# A nanobody against a Herbaspirillum DUF3304 protein

Target, a DUF3304 domain-containing protein from Herbaspirillum: MEYIIKMSGKSLLHMLLLSLLIMLGGCEEKEAPELGMELVGYNHTAFGISDFDVTVIPGKRAAGGYIAAGQGGGGYICCISVPKNWRAGLMANVNVRTVNGAGEPVERSWSVPVPQYTSEQAGHLSVHFLRDGQVKVFATNLALWHPDYPLKGPEAELKPGSN

Starting nanobody: QVQLQESGGGLVQAGGSLRLTCALSERNFRIFHLGWFRQPPGKEREFVASLNVARGYTHYTDSVKGRFTISRDNAENTLYLQMNSLKTEDTAVYYCAAEVFVRGSYSQLYGYWGQGTQVTVSS

Computed backbone of the complex, before any changes:
């Protein structure tokens, strides 16, 4: 179902007057349907993450809290918004605040692709802070221990502290 | 410390049904995911089914789709696996698994496994 373009930017009255039919999908993706889902972080690094935030749809930032080294967490945050219909080129902006080995505050930012998902597959957004300094995100309803989880191999292992 | 205990395994004829139960020992957590795995004789442990608790999404390995159903009882803190139309290939030790946020530590996730229960399906 195509969601109506923003009410203030598009008169629903006009749609009623001339349509009703419109059932439109408007002309712009401005009112494209969205999914709200939980945000979960996984910290594969040797350092604690003080907090982080993620934006997929501009203007719809979601923030997570502390994640200990080698742990998943960051709070159980509802909700981050993603498009209901995935499109090629979809990106997530991820910001993190952490400390370096000397205890000094460090902030880092990434823009990373969001791999393809269907609305049936999108249960939460996982954000992985990897040991090599990369960040990967997945919209998935799979648990980390699921054999089909998108992150695989040695980089997928959380180090000491996983219970 | 969360502990998971499976029960309900046993011997059953092919075509029969069995219900596995997994009791979680504590209530000081918020469950994120629940799952069932199995280890057939001489094989590695393999995924069977999972449940995303907040959204209610379920997942099944292809060989059990339509025959097995994962569910939970929030009030009793219990996970179930209803297994119907059992085949000899379903013979395995079955394990429950949980990924949880521990109460008072909503920022941290922990993974826990049960000790397993034997299911044997005879022809």
């Amino acid at each position: 179902m195509e969601y109506i373009i923003k009410m203030s930017g598009k008169s629903l009255l006009h749609m009623l007057l001339l349509s009703l039919l419109i059932m439109l999908g408007g002309c712009e993706e401005k009112e494209a349907p969205e999914l709200g889902m939980e945000l979960v972080g996984y910290n594969h690094t040797a350092f604690g993450i003080s907090d982080f935030d993620v934006t997929v749809i501009p203007g719809k930032r979601a923030a997570g809290g502390y994640i200990a080294a080698g742990q998943g967490g960051g709070g159980y945050i509802c909700c981050i918004s993603v498009p209901k219909n995935w499109r090629a080129g979809l990106m997530a902006n991820v910001n993190v605040r952490t400390v370096n080995g000397a205890g000094e505050p460090v902030e880092r930012s990434w823009s990373v692709p969001v791999p393809q998902y269907t609305s049936e597959q999108a249960g939460h957004l996982s954000v992985h802070f990897l040991r090599d300094g990369q960040v990967k995100v997945f919209a998935t309803n799979l648990a980390l221990w699921h054999p089909d989880y998108p992150l695989k191999g040695p980089e997928a292992e959380l180090k000491p502290g996983s219970n | 410390q969360v502990q998971l205990q499976e029960s309900g395994g046993g011997l059953v004829q092919a075509g029969g049904s069995l219900r596995l139960t997994c009791a979680l020992s504590e209530r000081n957590f918020r469950i994120f995911h629940l799952g069932w795995f199995r280890q057939p004789p001489g094989k590695e442990r393999e995924f069977v089914a999972s449940l995303n608790v907040a959204r209610g999404y379920t997942h099944y390995t292809d060989s059990v789709k339509g025959r097995f159903t994962i569910s939970r009882d929030n009030a009793e803190n219990t996970l179930y696996l209803q297994m119907n139309s059992l085949k000899t290939e379903d013979t395995a030790v079955y394990y429950c698994a949980a990924e949880v946020f521990v109460r008072g530590s909503y920022s941290q996730l922990y993974g826990y496994w049960g000790q397993g229960t034997q299911v044997t399906v005879s022809s």

The site combined target strands carrying Glu38, Val40, Tyr42, Gly123 and His124 with a glycine-rich stretch at Gly72–Gly75 and a loop from Asn141 to Pro147. All structures and binding effects described here were computed, not measured. Numbering is sequential along each chain, with no antibody scheme. Each candidate carried changes to the parent, the best nanobody up to that point.

## The strand face and the glycine stretch

The first candidate combined F32L in CDR1 with Y106F in CDR3, and its predicted affinity was much lower. Binder Phe32 had rested against target Val40 and His124, while binder Tyr106 had no stable partner. The candidate could not be placed reliably, so the loss of the ring at position 32 was only a plausible cause.

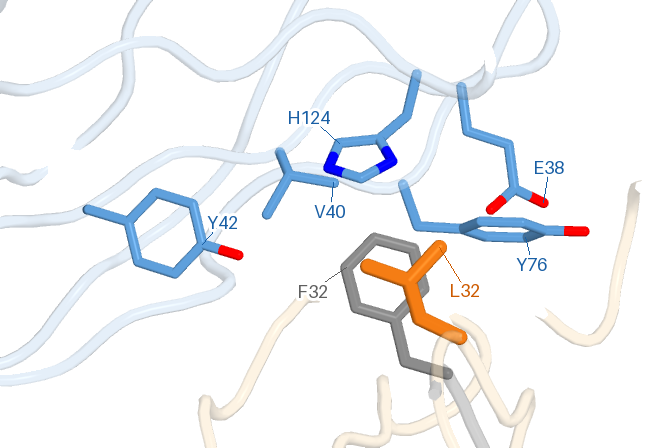
F32L near target Val40 and His124, with the old side chain gray, the new one orange and target residues blue. Only one of the repeated predictions is pictured each time, with dashes for its possible hydrogen bonds; the text counts only contacts that most of the models share.

S107I with L109F, both in CDR3, gave lower predicted affinity. Binder Ser107 and Leu109 had made backbone hydrogen bonds to target Gly74 and Gly72 respectively, and the leucine also lay against target Tyr42. Bulkier side chains may have disturbed this pairing, but no dependable binding mode emerged.

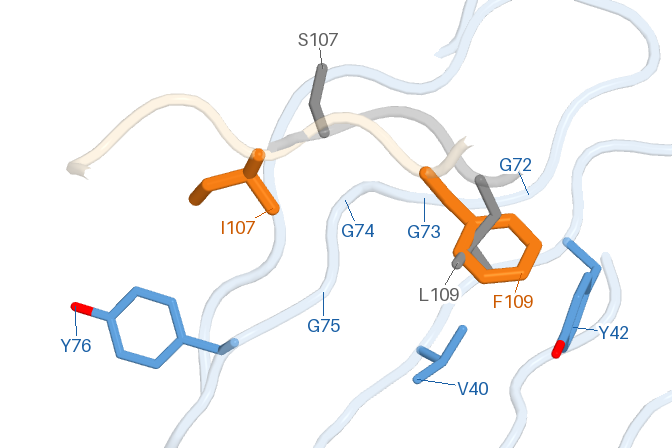
S107I and L109F beside target Tyr42 and Gly72–Gly75.

## CDR2 and the edge around target Gly123

Predicted affinity was also lower for S50N with R55I in CDR2. Binder Ser50 had touched target Trp145, and binder Arg55 had contacted target Gly123 and hydrogen-bonded to the Gly36 backbone. Isoleucine's side chain cannot make that bond, though the placement was too uncertain to establish a cause.

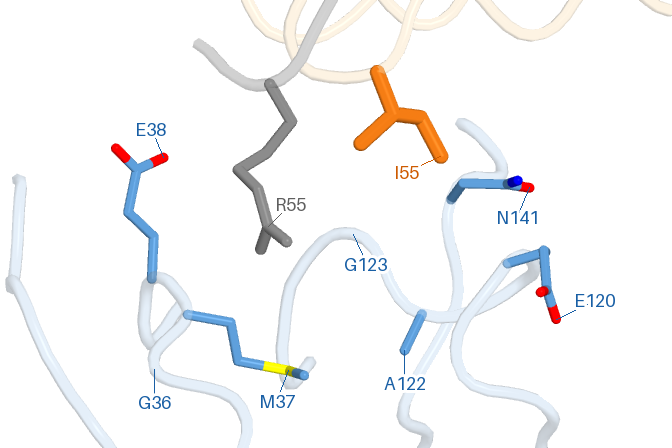
R55I near target Gly36 and Gly123.

N52Y in CDR2 with S107L in CDR3 had much higher predicted affinity and became the parent. Binder Asn52 had only grazed target His124 and Asn141. Tyrosine packed against both and against target Gly123, whose backbone it also hydrogen-bonded. Binder Leu107 traded serine's backbone bond to target Gly74 for packing on Gly75, and binder His33 gained a hydrogen bond to target His124. The larger residues probably covered underused surface, but their contributions could not be separated.

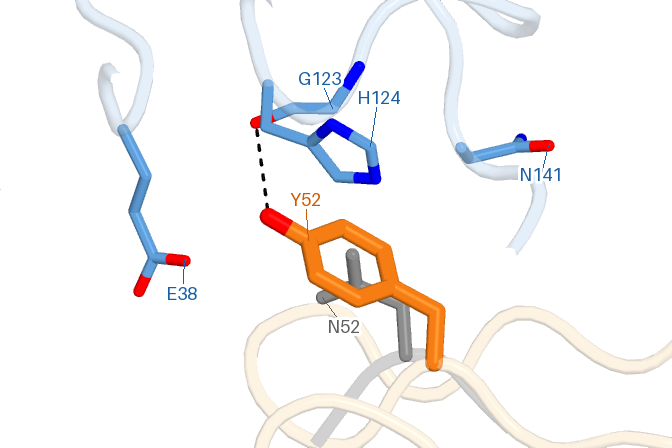
N52Y among target Gly123, His124 and Asn141.

For H33D in CDR1 with R55G in CDR2, predicted affinity was much lower. Besides bonding to target His124, binder His33 had lain against target Leu142, Ala143 and Trp145, a largely nonpolar patch likely to suit aspartate poorly. Glycine removed the side chain that had reached the target Gly36 backbone. The resulting complex was too uncertain to interpret.

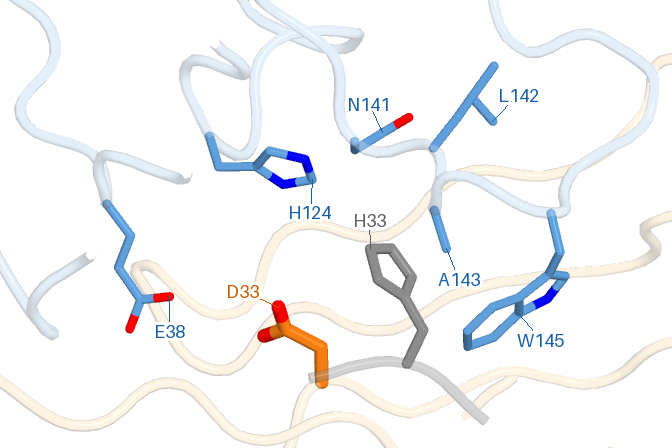
H33D near target His124, Leu142, Ala143 and Trp145.

## Around target Val40 and His124

The CDR1 pair F32G and L34F gave much lower predicted affinity. Glycine gave up the packing on target Val40 and His124, while binder Phe34, like the leucine, only brushed target Trp145. The nanobody shifted, forming some new contacts but losing those of binder Leu107 with target Gly75 and binder Leu109 with target Tyr42 and the Gly72 backbone. Binder Phe32 may have helped seat the whole interface.

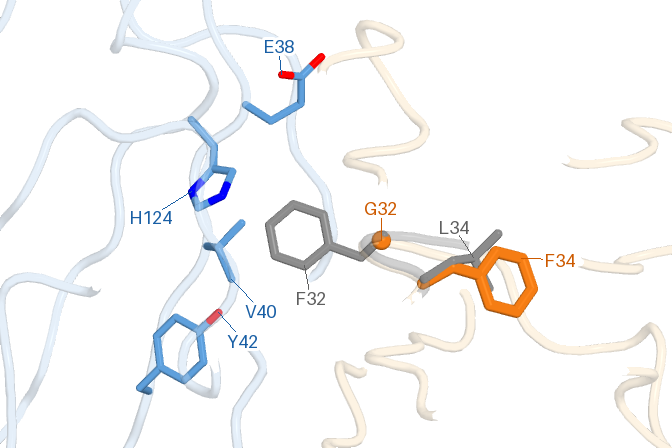
F32G and L34F with target Glu38, Val40, Tyr42 and His124.

F32S in CDR1 with R55W in CDR2 left predicted affinity much lower. Binder Ser32 hydrogen-bonded to target His124 but lost the ring's packing, and binder His33 switched its bond from target His124 to the Asn141 backbone. Binder Trp55 lay against target Ala122 and Gly123 instead of bonding to Gly36. The new contacts apparently did not replace the old.

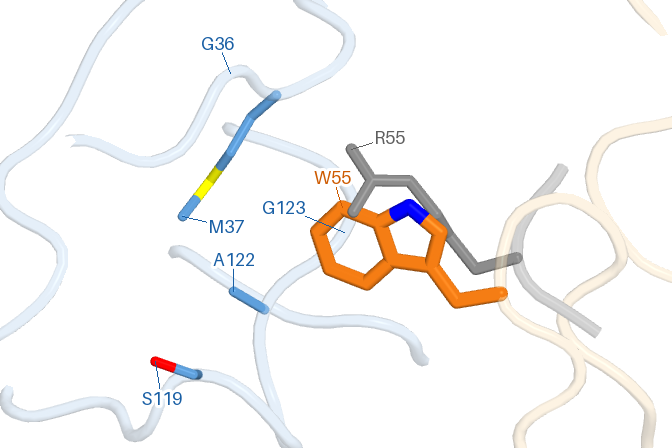
R55W beside target Gly36, Ala122 and Gly123.

Predicted affinity was lower with Y52L and Y57F in CDR2. Binder Leu52 kept the packing on target Gly123, His124 and Asn141 but lost the bond to the Gly123 backbone. Binder Phe57 stayed against target Asn141 and added Gly123. With packing preserved, the missing hydroxyl at position 52 was a likely contributor.

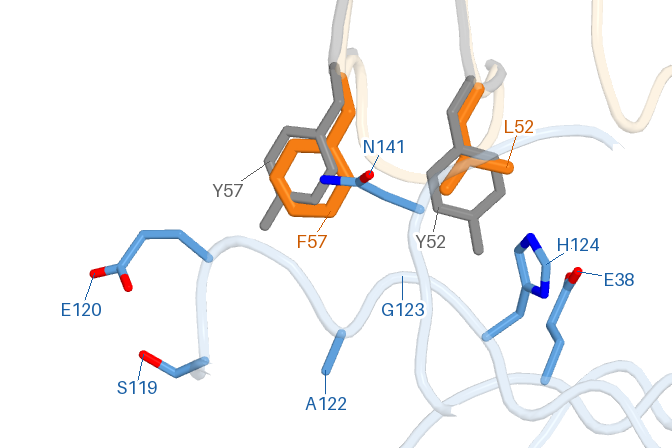
Y52L and Y57F near target Gly123, His124 and Asn141.

## The glycine stretch and the loop from target Asn141

A candidate carrying L107S and L109F in CDR3 had lower predicted affinity. Binder Ser107 recovered the backbone bond to target Gly74 and gave up packing on Gly75. Binder Phe109 kept leucine's contacts and added target Gly73. The salt bridge to target Glu38 passed from binder Arg30 to Arg55. These exchanges did not clearly explain the decline.

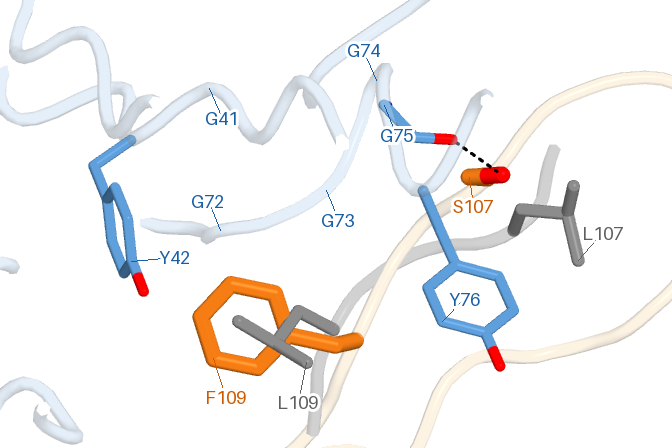
L107S and L109F beside target Tyr42 and Gly72–Gly75.

G35R in CDR1 with Y57R in CDR2 resulted in much lower predicted affinity. Binder Gly35 had sat at the fringe of target Trp145, and binder Tyr57 against target Asn141. An arginine may not have fitted in glycine's place, but no reliable pose was available to show this.

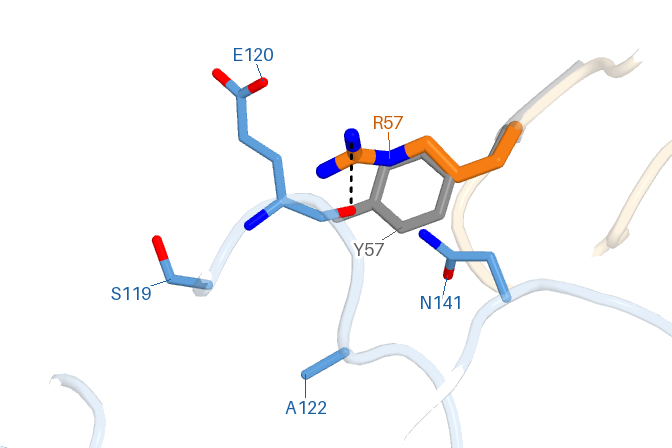
Y57R near target Ala122 and Asn141.

## Between target Glu38 and Asn141

With F32Y in CDR1 and Y52L in CDR2, predicted affinity was much lower. Binder Tyr32 kept its packing and added a hydrogen bond to target His124, while binder His33 lost its own. Binder Leu52 retained only packing on target Gly123, losing the backbone bond and the contacts with His124 and Asn141. The new hydroxyl may have competed with binder His33, compounding the loss at position 52.

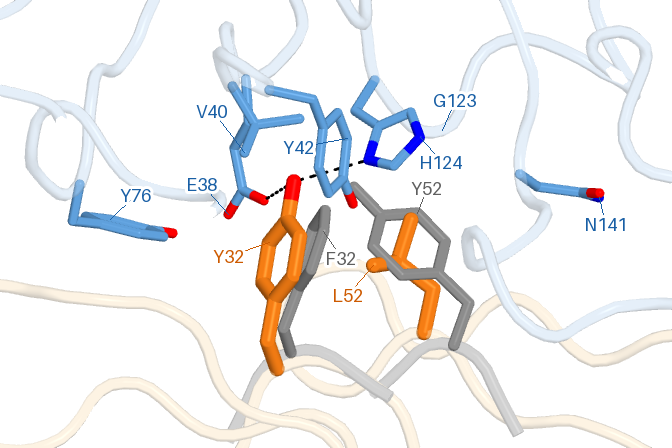
F32Y and Y52L around target Val40, Gly123 and His124.

The CDR2 changes S50G and Y52S gave much lower predicted affinity. Binder Gly50 lost contact with target Trp145, and binder Ser52 merely skimmed target Asn141. The bond from binder His33 to target His124 also disappeared. Serine has a hydroxyl but probably lacked tyrosine's reach and bulk.

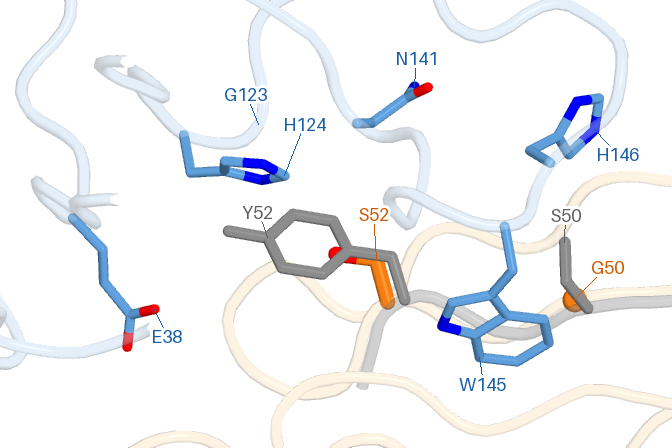
S50G and Y52S with target Gly123, His124, Asn141 and Trp145.

Predicted affinity was higher for A54S with Y57D in CDR2, and both were carried forward in the new parent. Binder Ala54 had hardly reached target Glu38, whereas serine hydrogen-bonded to it. Binder Asp57 kept tyrosine's contact with target Asn141 and added a hydrogen bond. Binder Arg55 gained bonds to the target backbone at Glu120 and Ala122. Short polar side chains seemed to suit this polar edge, though neither change was tested alone.

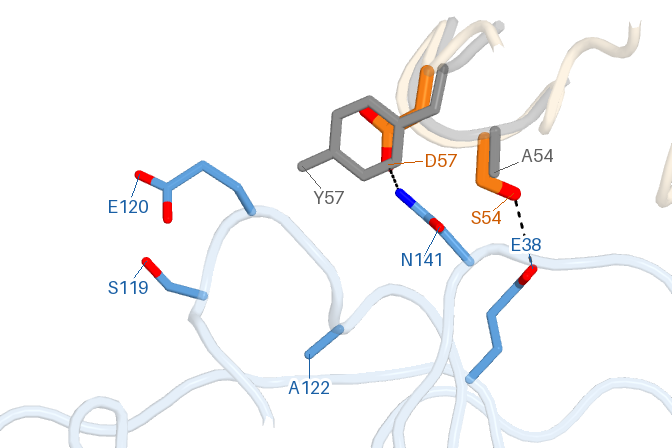
A54S and Y57D near target Glu38 and Asn141.

L34F in CDR1 with Y52S in CDR2 had much lower predicted affinity. Binder position 34 again stayed marginal to target Trp145. In this parent, binder Tyr52 hydrogen-bonded to target Glu38 as well as Gly123, and serine lost those bonds and nearly all the packing. Binder His33, Ser54 and Arg55 also lost bonds, suggesting that the tyrosine supported its neighbours.

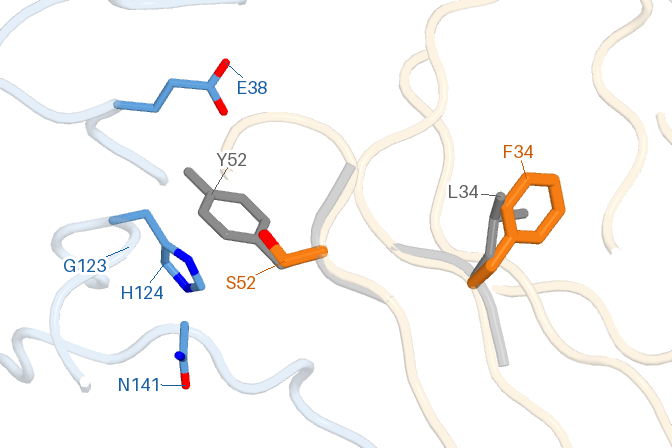
L34F and Y52S with target Glu38, Gly123, His124 and Asn141.

Pairing R55G in CDR2 with G111A in CDR3 gave lower predicted affinity. Binder Arg55 had hydrogen-bonded to the target backbone at Ser119, Glu120 and Ala122, and glycine made no lasting contact. Binder Ala111 gained only faint contact with target Trp145 and Ser162, while binder Phe47 lost its packing on that tryptophan. The missing arginine bonds probably contributed.

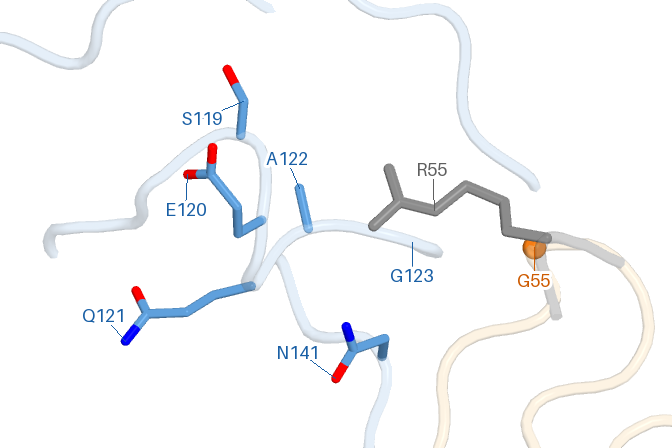
R55G beside target Ser119, Glu120 and Ala122.

## The interface as a whole

The best design carried N52Y, A54S, Y57D and S107L. Its interface was modelled with confidence, and its predicted affinity was much higher than that of the starting nanobody.

Final nanobody: QVQLQESGGGLVQAGGSLRLTCALSERNFRIFHLGWFRQPPGKEREFVASLYVSRGDTHYTDSVKGRFTISRDNAENTLYLQMNSLKTEDTAVYYCAAEVFVRGSYLQLYGYWGQGTQVTVSS

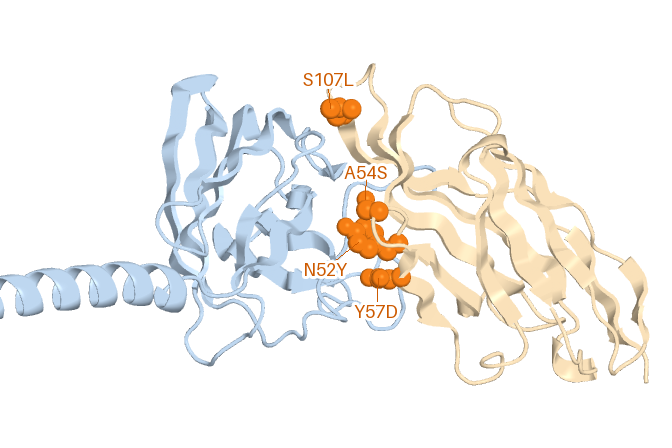
The final complex, with the target pale blue, the binder pale orange and side chains that differ from the start as orange spheres.

Because changes came in pairs, preferences at single positions remained inferences. The predictions favored a core of binder rings around target His124: Phe32, also covering target Val40; His33, hydrogen-bonding to the histidine; and Tyr52, combining packing with bonds to target Glu38 and the Gly123 backbone. At the polar edge, they favored binder Ser54 for target Glu38, binder Asp57 for target Asn141, and the long hydrogen-bond donor Arg55 for the target backbone around Glu120. In CDR3, they favored leucines at 107 and 109 against the target's glycine stretch and Tyr42. Binder framework residues Phe37 and Phe47, never varied, covered target Trp145.

The predictions argued against replacing binder Phe32, His33 or Arg55, shrinking binder Tyr52, or enlarging binder positions 34, 35 and 109. Every candidate with such a change had lower predicted affinity, even when it made new contacts.